Biochemist: The target is a THAP4-like heme-binding beta-barrel domain-containing protein from Actinomycetes: MTGHDTGVDQSGAPGLPEPHPRMRELAFFVGEWDAPGLFHETPFFPRKEVAKRIVATAEERGFWIMVRIEELATVANPFPLSSRYLWGYEPETDAFVADWFAGNGGRAVQRSRGWEGDRLVFEGALTIAGTGFGLRDTFTRTGEDSFHHLGEIHLDGWIPADEQHAVRTNDALLTTP

The starting design is a 63-residue minibinder: MTEIEKAKEEYLKKKDKIMKRFLKKLEKKKKKNDEDSDEADELISKILSAFVSFFFNNQFEIV

Structure prediction before any mutation:
Amino acid sequence: MTGHDTGVDQSGAPGLPEPHPRMRELAFFVGEWDAPGLFHETPFFPRKEVAKRIVATAEERGFWIMVRIEELATVANPFPLSSRYLWGYEPETDAFVADWFAGNGGRAVQRSRGWEGDRLVFEGALTIAGTGFGLRDTFTRTGEDSFHHLGEIHLDGWIPADEQHAVRTNDALLTTP
Amino acid sequence: MTEIEKAKEEYLKKKDKIMKRFLKKLEKKKKKNDEDSDEADELISKILSAFVSFFFNNQFEIV
């Protein structure tokens, strides 16, 4: 088919797939967050306090949520790391999927079956320079505008890596265009 | 030397000490129980590989 119909419409066209309804279960995270916390001592880094800023946005017509994570440079955290999560849904396995990429070259792929009560667990593998570790991230809703996060690495068992208490920021007015 | 530059130096020293302490614990574990020896060796190897990667990528810029 060619000519007068101009082929495929660019946006809003009938027949484009819609995001899976379960993506709405992740809507809680959309917004901006101040997330003070700490890194626990592991073989890879010392215990340290870390202030994070988190911005989560719906992307690609709601098929994905991009979560941008920034750390503040401080005396306690002199090598701040930036990273991103991309969260989606895979209907074939009835699972949320997460891809994580960091400013140290680390990469992770995780899956979650969704919320179980107020807990959302992503579990999978972290890869750094060809070496793999289990990686598990637990998000717990603690209020309409707050959550707790615990990150864990699998070494000789699961050990805590980082942990934050996130509160939705009122500074959304300061991020206007 | 600025406060941040001092903090970077101290952080790297702490990181090195922590890795060494952890490996020492794993070596002790190997000596106490022969059946744990292979598991400890595998974990030691993984930790060293990851530590070197973090070392080059995050803490030291080496050509």
């Amino acid at each position: 088919m060619t000519g007068h119909d101009t082929g495929v419409d660019q946006s809003g066209a009938p027949g484009l797939p819609e995001p899976h309804p379960r993506m709405r279960e992740l809507a809680f995270f959309v917004g901006e967050w101040d997330a003070p916390g700490l890194f626990h001592e592991t073989p890879f880094f010392p215990r340290k306090e870390v202030a994070k800023r988190i911005v989560a946005t719906a992307e690609e017509r709601g098929f994905w949520i991009m979560v941008r994570i920034e750390e503040l440079a401080t005396v306690a955290n002199p090598f701040p790391l930036s990273s991103r999560y991309l969260w989606g849904y895979e209907p074939e396995t009835d699972a949320f999927v997460a891809d994580w990429f960091a400013g140290n070259g680390g990469r992770a792929v995780q899956r979650s079956r969704g919320w179980e009560g107020d807990r959302l667990v992503f579990e999978g593998a972290l890869t750094i320079a060809g070496t793999g570790f289990g990686l598990r991230d637990t998000f717990t809703r603690t209020g309409e505008d707050s959550f707790h996060h615990l990150g864990e690495i699998h070494l000789d068992g699961w050990i805590p890596a980082d942990e934050q208490h996130a509160v939705r920021t009122n500074d959304a007015l300061l991020t206007t265009p | 030397m600025t406060e941040i530059e001092k903090a970077k130096e101290e952080y790297l020293k702490k990181k090195d000490k922590i890795m060494k302490r952890f490996l020492k614990k794993l070596e002790k574990k190997k000596k106490k129980n022969d059946e744990d020896s292979d598991e400890a060796d595998e974990l030691i190897s993984k930790i060293l590989s990851a530590f070197v990667s973090f070392f080059f990528n995050n803490q030291f810029e080496i050509v």

Where do they meet?

Structural biologist: Binder helix 1 runs along the target's loops at Glu41 to Pro46 and Thr74 to Phe79. Helix 2 lies against target Phe44, Ile128, Phe133 and Leu155. All structures and binding effects here come from computational prediction, not measurement. Each variant is compared with the template, the best design so far.

Biochemist: What does I18M/Q59F do?

Structural biologist: It scores below the starting design. Binder Ile18 sits against target Glu41, Pro43 and Pro46, and Gln59 against target Phe79. The variant has no reliable placement, so neither mutation can be singled out.

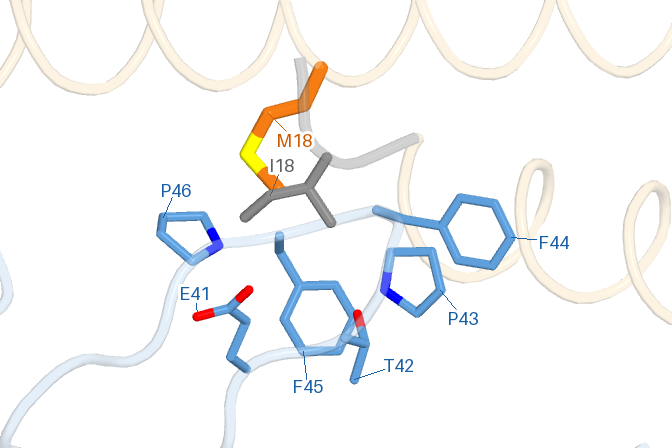
I18M beside target Glu41 to Pro46, with the old side chain gray, the new one orange and target residues blue. Dashes in these pictures mark polar contacts in a single prediction; the text goes by what most predictions agree on, which may be fewer bonds.

Biochemist: And F22H?

Structural biologist: That is predicted to improve binding, and becomes the template. Phe22 simply rests on target Pro43. Histidine keeps that contact, reaches Thr42 and hydrogen-bonds to Glu41. A ring with polar nitrogens probably suits a spot where proline and carboxylate are neighbors.

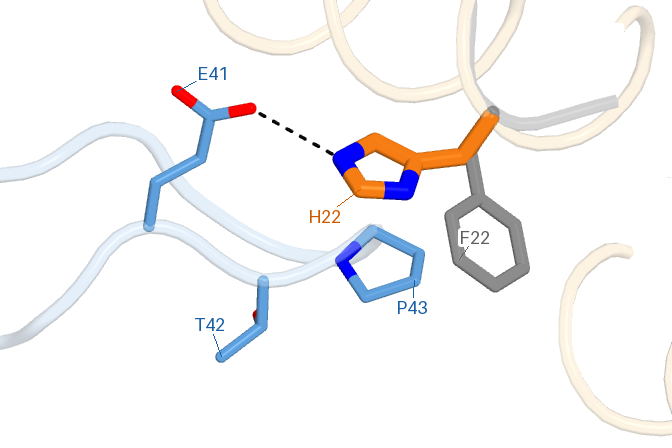
F22H with target Glu41, Thr42 and Pro43.

Biochemist: How does I4Y/K14F fare?

Structural biologist: It comes out far behind in the prediction. In the template, Ile4 meets target Thr74 and Val75, and Lys14 meets target Pro46. Aromatic rings may crowd these loops, but the variant's pose is too uncertain to tell.

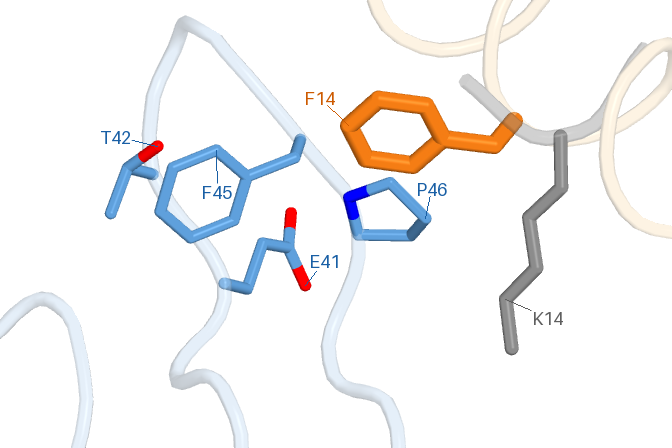
K14F near target Glu41, Thr42, Phe45 and Pro46.

Biochemist: What about K8D/L43E?

Structural biologist: It scores far below the template, with no trustworthy pose. Binder Lys8 normally lies against target Pro78 and Phe79, and binder Leu43 against target Leu155 and Asp156. Both mutations put carboxylates by nonpolar surfaces, and the glutamate might also repel Asp156.

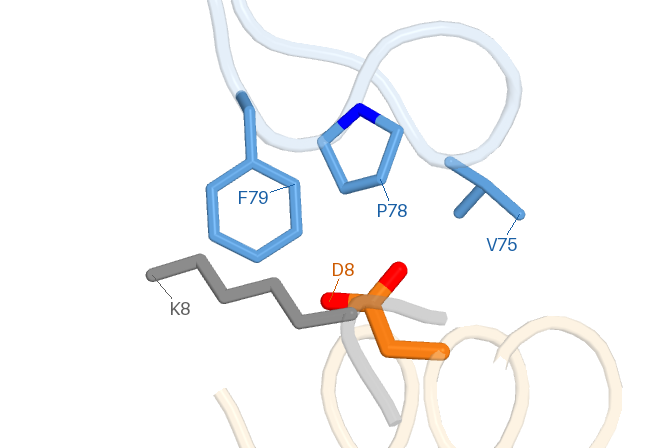
K8D, laid onto the earlier design's pose, with target Val75, Pro78 and Phe79.

Biochemist: And E3N/I18F?

Structural biologist: Inferior by the score. Position 3 only grazes target Val75 either way. Phe18 adds target Pro43 and Phe45 to the isoleucine's contacts, but the binder shifts. Its Phe51 gains target Pro43 and Phe44, while Tyr11 leaves Pro46, Lys15 leaves Phe44 and His22 loses its hydrogen bond. The larger ring may displace helix 1.

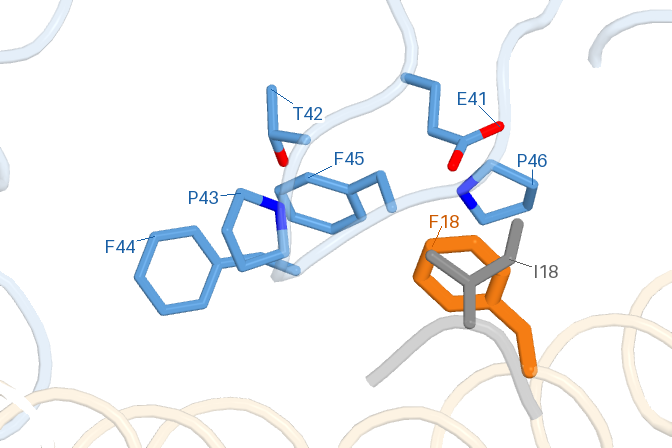
I18F against the target loop from Glu41 to Pro46.

Biochemist: What happens with A7W/M19Y?

Structural biologist: It is predicted to impair binding. Tryptophan trades alanine's contact with target Val75 for Phe79, keeping Pro78. Binder Ile4 also reaches Phe79, but Lys8 and Tyr11 lose Pro78, and Tyr11 loses target Lys48. Position 19 still just skims target Pro43, so I suspect the tryptophan disturbs its neighbors.

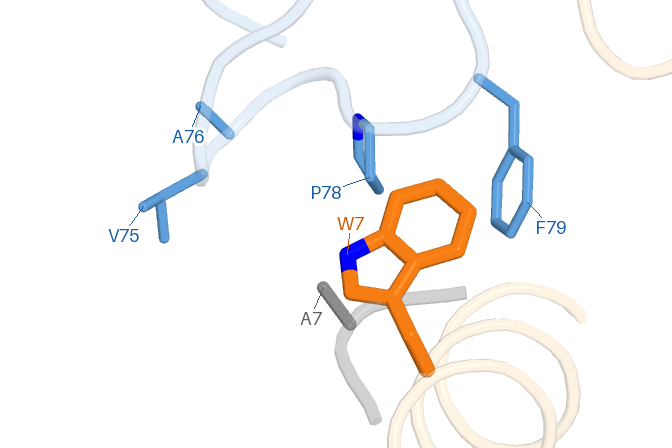
A7W with target Val75, Ala76, Pro78 and Phe79.

Biochemist: How about I18K/L43F?

Structural biologist: Far inferior by the score, and the binder cannot be placed reliably. Isoleucine's contacts with target Glu41 and Pro46 and leucine's with Leu155 and Asp156 are both at stake. Lysine could in principle pair with Glu41, but nothing here supports that.

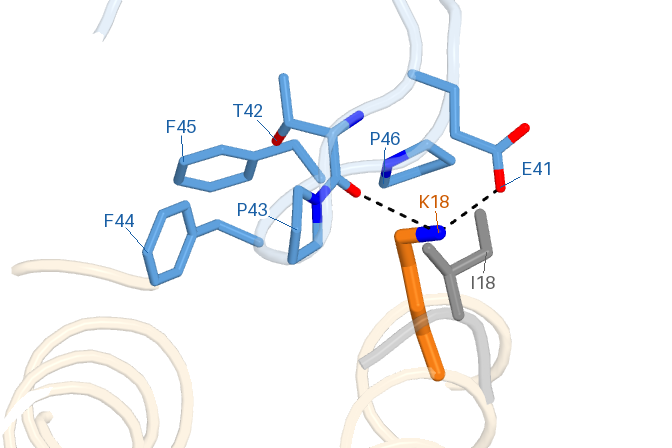
I18K beside target Glu41 to Pro46.

Biochemist: And I4S/E61K?

Structural biologist: It scores about level with the template, which stays. The short serine gives up target Thr74 and Val75, and binder Ala7 loses Pro78. Lys61 brushes target Pro80 and Leu81, where glutamate has no lasting partner, and binder Tyr11 gains a hydrogen bond to target Lys48. These changes may cancel.

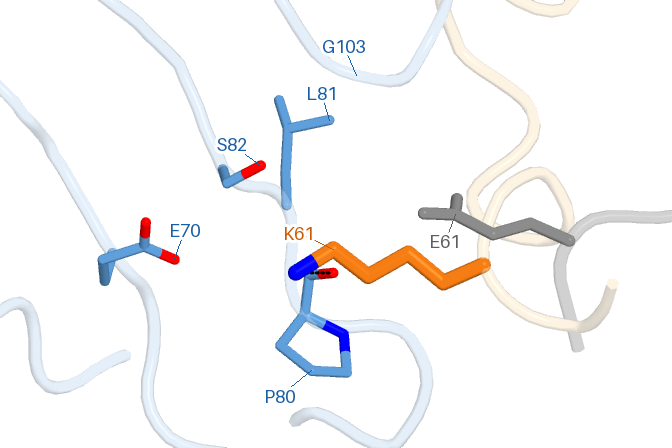
E61K near target Pro80, Leu81 and Ser82.

Biochemist: What does Y11Q do alone?

Structural biologist: It comes out behind in the prediction. Tyr11 spans target Pro46, Lys48, Pro78 and Phe79, whereas glutamine retains only the latter pair. Binder Lys15 also loses target Phe44, despite gains by binder Ser53 and Phe55 elsewhere. The broad ring seems useful for bridging the two loops.

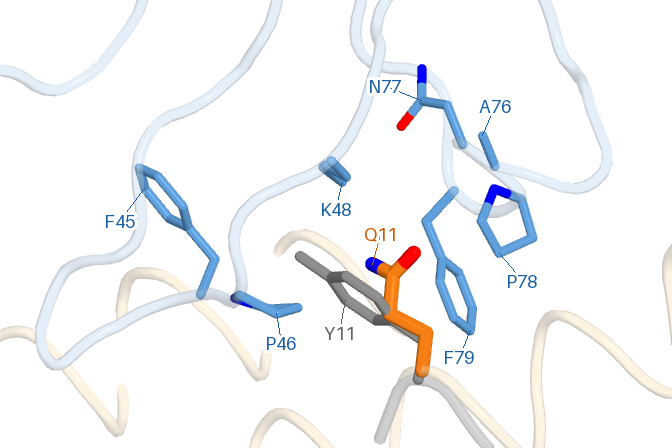
Y11Q among target Pro46, Lys48, Pro78 and Phe79.

Biochemist: And K15F/L43I?

Structural biologist: That scores below the template. Phe15 meets target Phe44 as lysine does, and binder Ile43 keeps leucine's partners, Leu155 and Asp156. The contacts don't explain the drop.

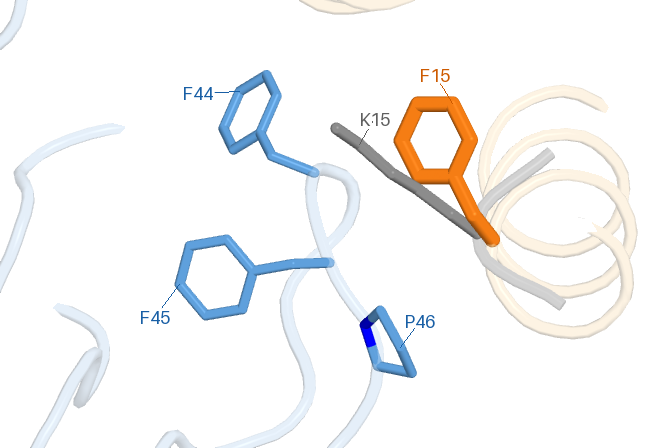
K15F with target Phe44, Phe45 and Pro46.

Biochemist: What about N57I/N58S?

Structural biologist: Predicted binding is essentially unchanged, so neither is kept. Ile57 gains a light touch on target Asn104 and Ala129, and binder Ser53 settles against Ala129. Position 58 has no persistent partner before or after, suggesting a peripheral region.

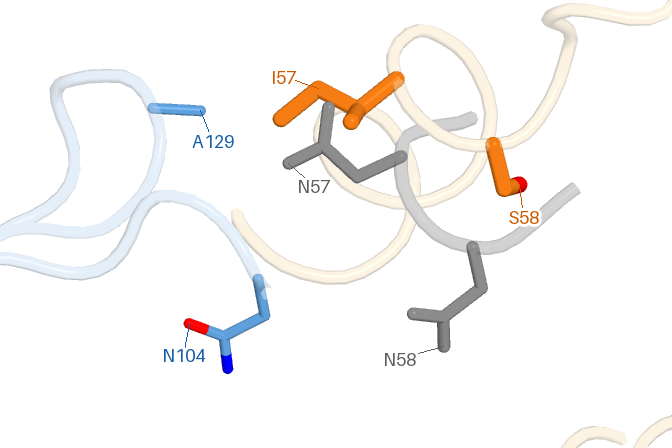
N57I/N58S near target Asn104 and Ala129, with the old binder laid onto the new pose.

Biochemist: How does E3L/A7G compare?

Structural biologist: It is inferior by the score. Leu3, like glutamate, only grazes target Val75. Glycine removes the methyl group nestled against target Val75 and Pro78, leaving faint contacts, and may also loosen the helix.

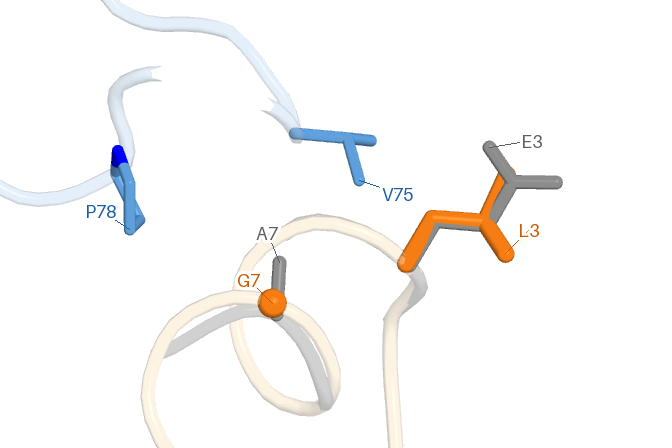
E3L/A7G with target Val75 and Pro78.

Biochemist: And I4M/I18V?

Structural biologist: This pair scores above the template and replaces it. Flexible Met4 keeps target Thr74 and exchanges Val75 for Pro78. Val18 holds target Glu41 and Pro46 with one carbon fewer than isoleucine. Either could ease the fit of helix 1; their effects aren't separated.

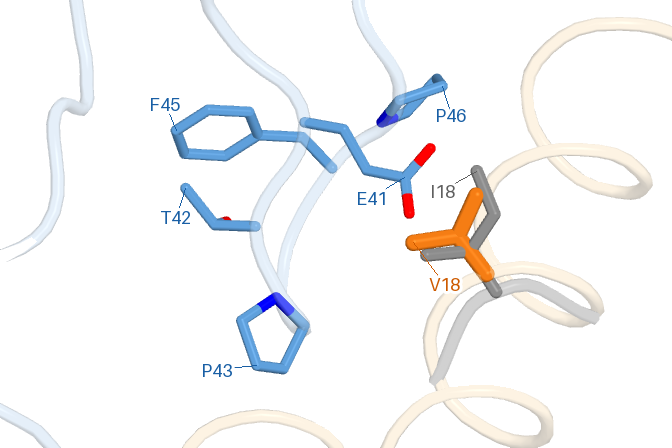
I18V with target Glu41, Pro43 and Pro46.

Biochemist: What does K8Q do?

Structural biologist: It ties, roughly, in the prediction and isn't adopted. Glutamine preserves lysine's contacts with target Pro78 and Phe79 and hydrogen-bonds to the Pro78 backbone. That bond may merely replace one with water, and the positive charge appears dispensable.

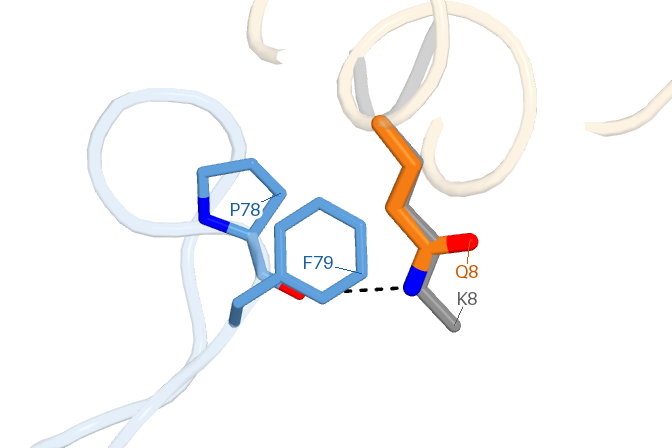
K8Q beside target Pro78 and Phe79.

Biochemist: And A50V/F55Y?

Structural biologist: It comes out ahead in the prediction and is carried forward. Valine offers more nonpolar surface than alanine to the same target rings, Phe44 and Phe133. Tyr55 gives up phenylalanine's slight contacts with target Asn104 and Ile128. The pose shifts, bringing binder Phe51 onto Phe44. Better filling at position 50 is plausible, though not isolated.

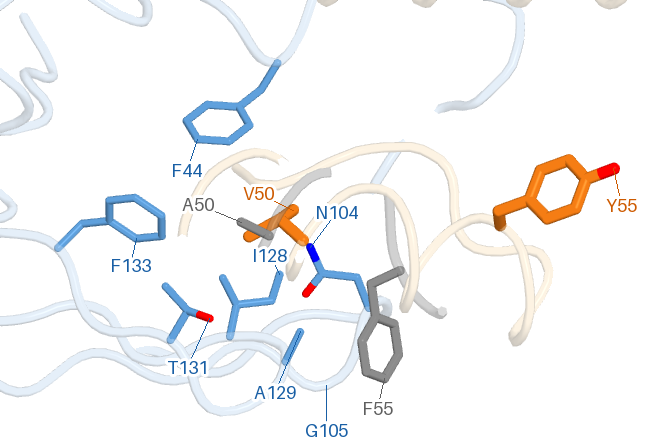
A50V/F55Y with target Phe44, Asn104, Ile128 and Phe133.

Biochemist: What about A40L/S49K?

Structural biologist: Superior by the score, making it the new template. Leu40 just reaches target Asp156, which alanine does not. Lys49 skims target Gly130 as well as serine's neighbors, Ala129 and Thr131, while binder Phe51 loses Phe44. Such light contacts don't clearly explain the gain.

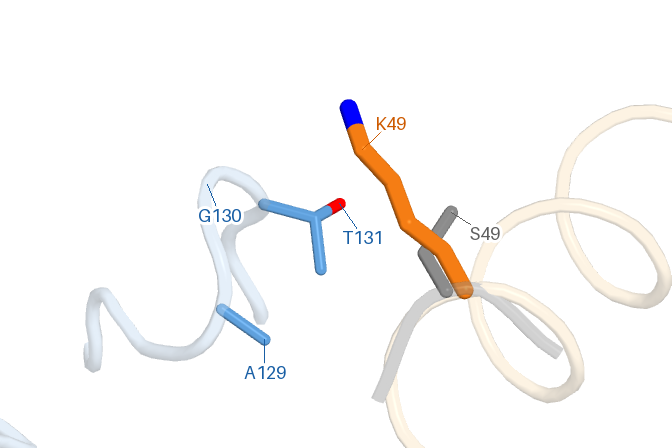
S49K near target Ala129, Gly130 and Thr131.

Biochemist: And K8Q/N57Q on this template?

Structural biologist: It scores about the same and isn't kept. Gln8 again adds a backbone hydrogen bond to target Pro78 while retaining lysine's contacts. Neither asparagine nor glutamine at 57 engages the target consistently.

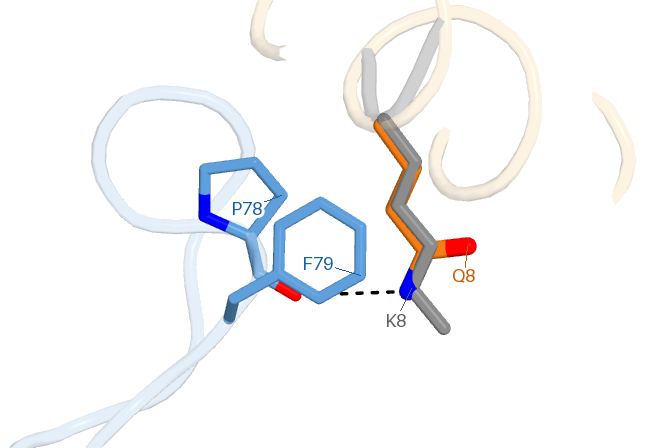
K8Q with target Pro78 and Phe79.

Biochemist: How does S53Y/N57Q fare?

Structural biologist: No real change in predicted binding, so the template stands. Tyr53 leans on target Ala129, which serine only brushes, and hydrogen-bonds to the backbone of target Asn104. Gln57 remains unengaged. The added contacts bring no evident benefit.

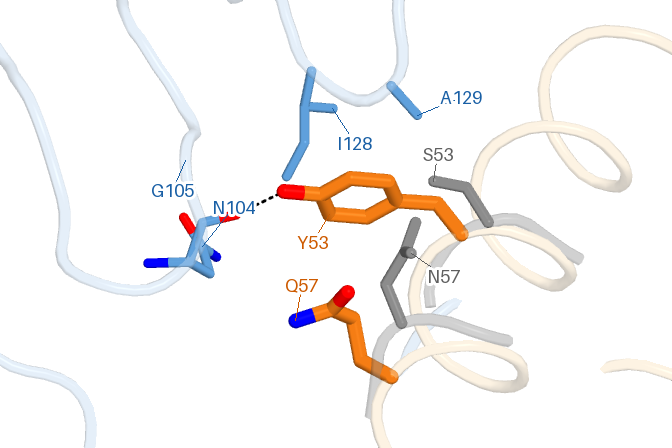
S53Y/N57Q near target Asn104, Gly105, Ile128 and Ala129.

Biochemist: Which design is best overall?

Structural biologist: The one carrying I4M/I18V/F22H/A40L/S49K/A50V/F55Y, which scores far above the start and has a confidently predicted interface: MTEMEKAKEEYLKKKDKVMKRHLKKLEKKKKKNDEDSDELDELISKILKVFVSFYFNNQFEIV

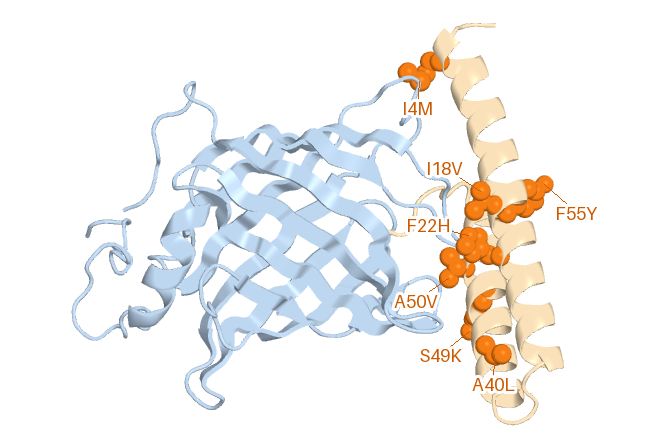
The final complex, with the target pale blue, the binder pale orange and side chains that differ from the start as orange spheres.

Biochemist: So what does this target want from a binder?

Structural biologist: The predictions favor close-fitting nonpolar contacts edged by polar partners. On helix 1, single mutations support an aromatic Tyr11 bridging the target's Pro46 and Pro78 loops, and His22 bonding to target Glu41. Paired mutations suggest methionine at 4, alanine at 7 and a compact branched residue at 18. Position 8 accepts lysine or glutamine.

On helix 2, the favored design places Ile47 and Val50 against target Phe44, Val50 and Lys46 against Phe133, Phe54 against Ile128 and Leu43 against Leu155. Binder Arg21, Lys29 and Glu61 form salt bridges with target Glu41, Asp156 and Lys48, respectively, and binder Ile62 meets target Phe44 and Leu126. Several of these positions are never varied, so their importance is inferred from the model.

Biochemist: And what should be avoided?

Structural biologist: The predictions disfavor glutamine at 11, and variants with bulky rings at 4, 7, 14, 15 or 18, methionine or lysine at 18, glycine at 7, aspartate at 8, or glutamate, phenylalanine or isoleucine at 43. Apart from Y11Q, these all come in pairs, so individual blame is uncertain. An extra hydrogen bond is also no guarantee of better predicted binding, as Gln8 and Tyr53 show.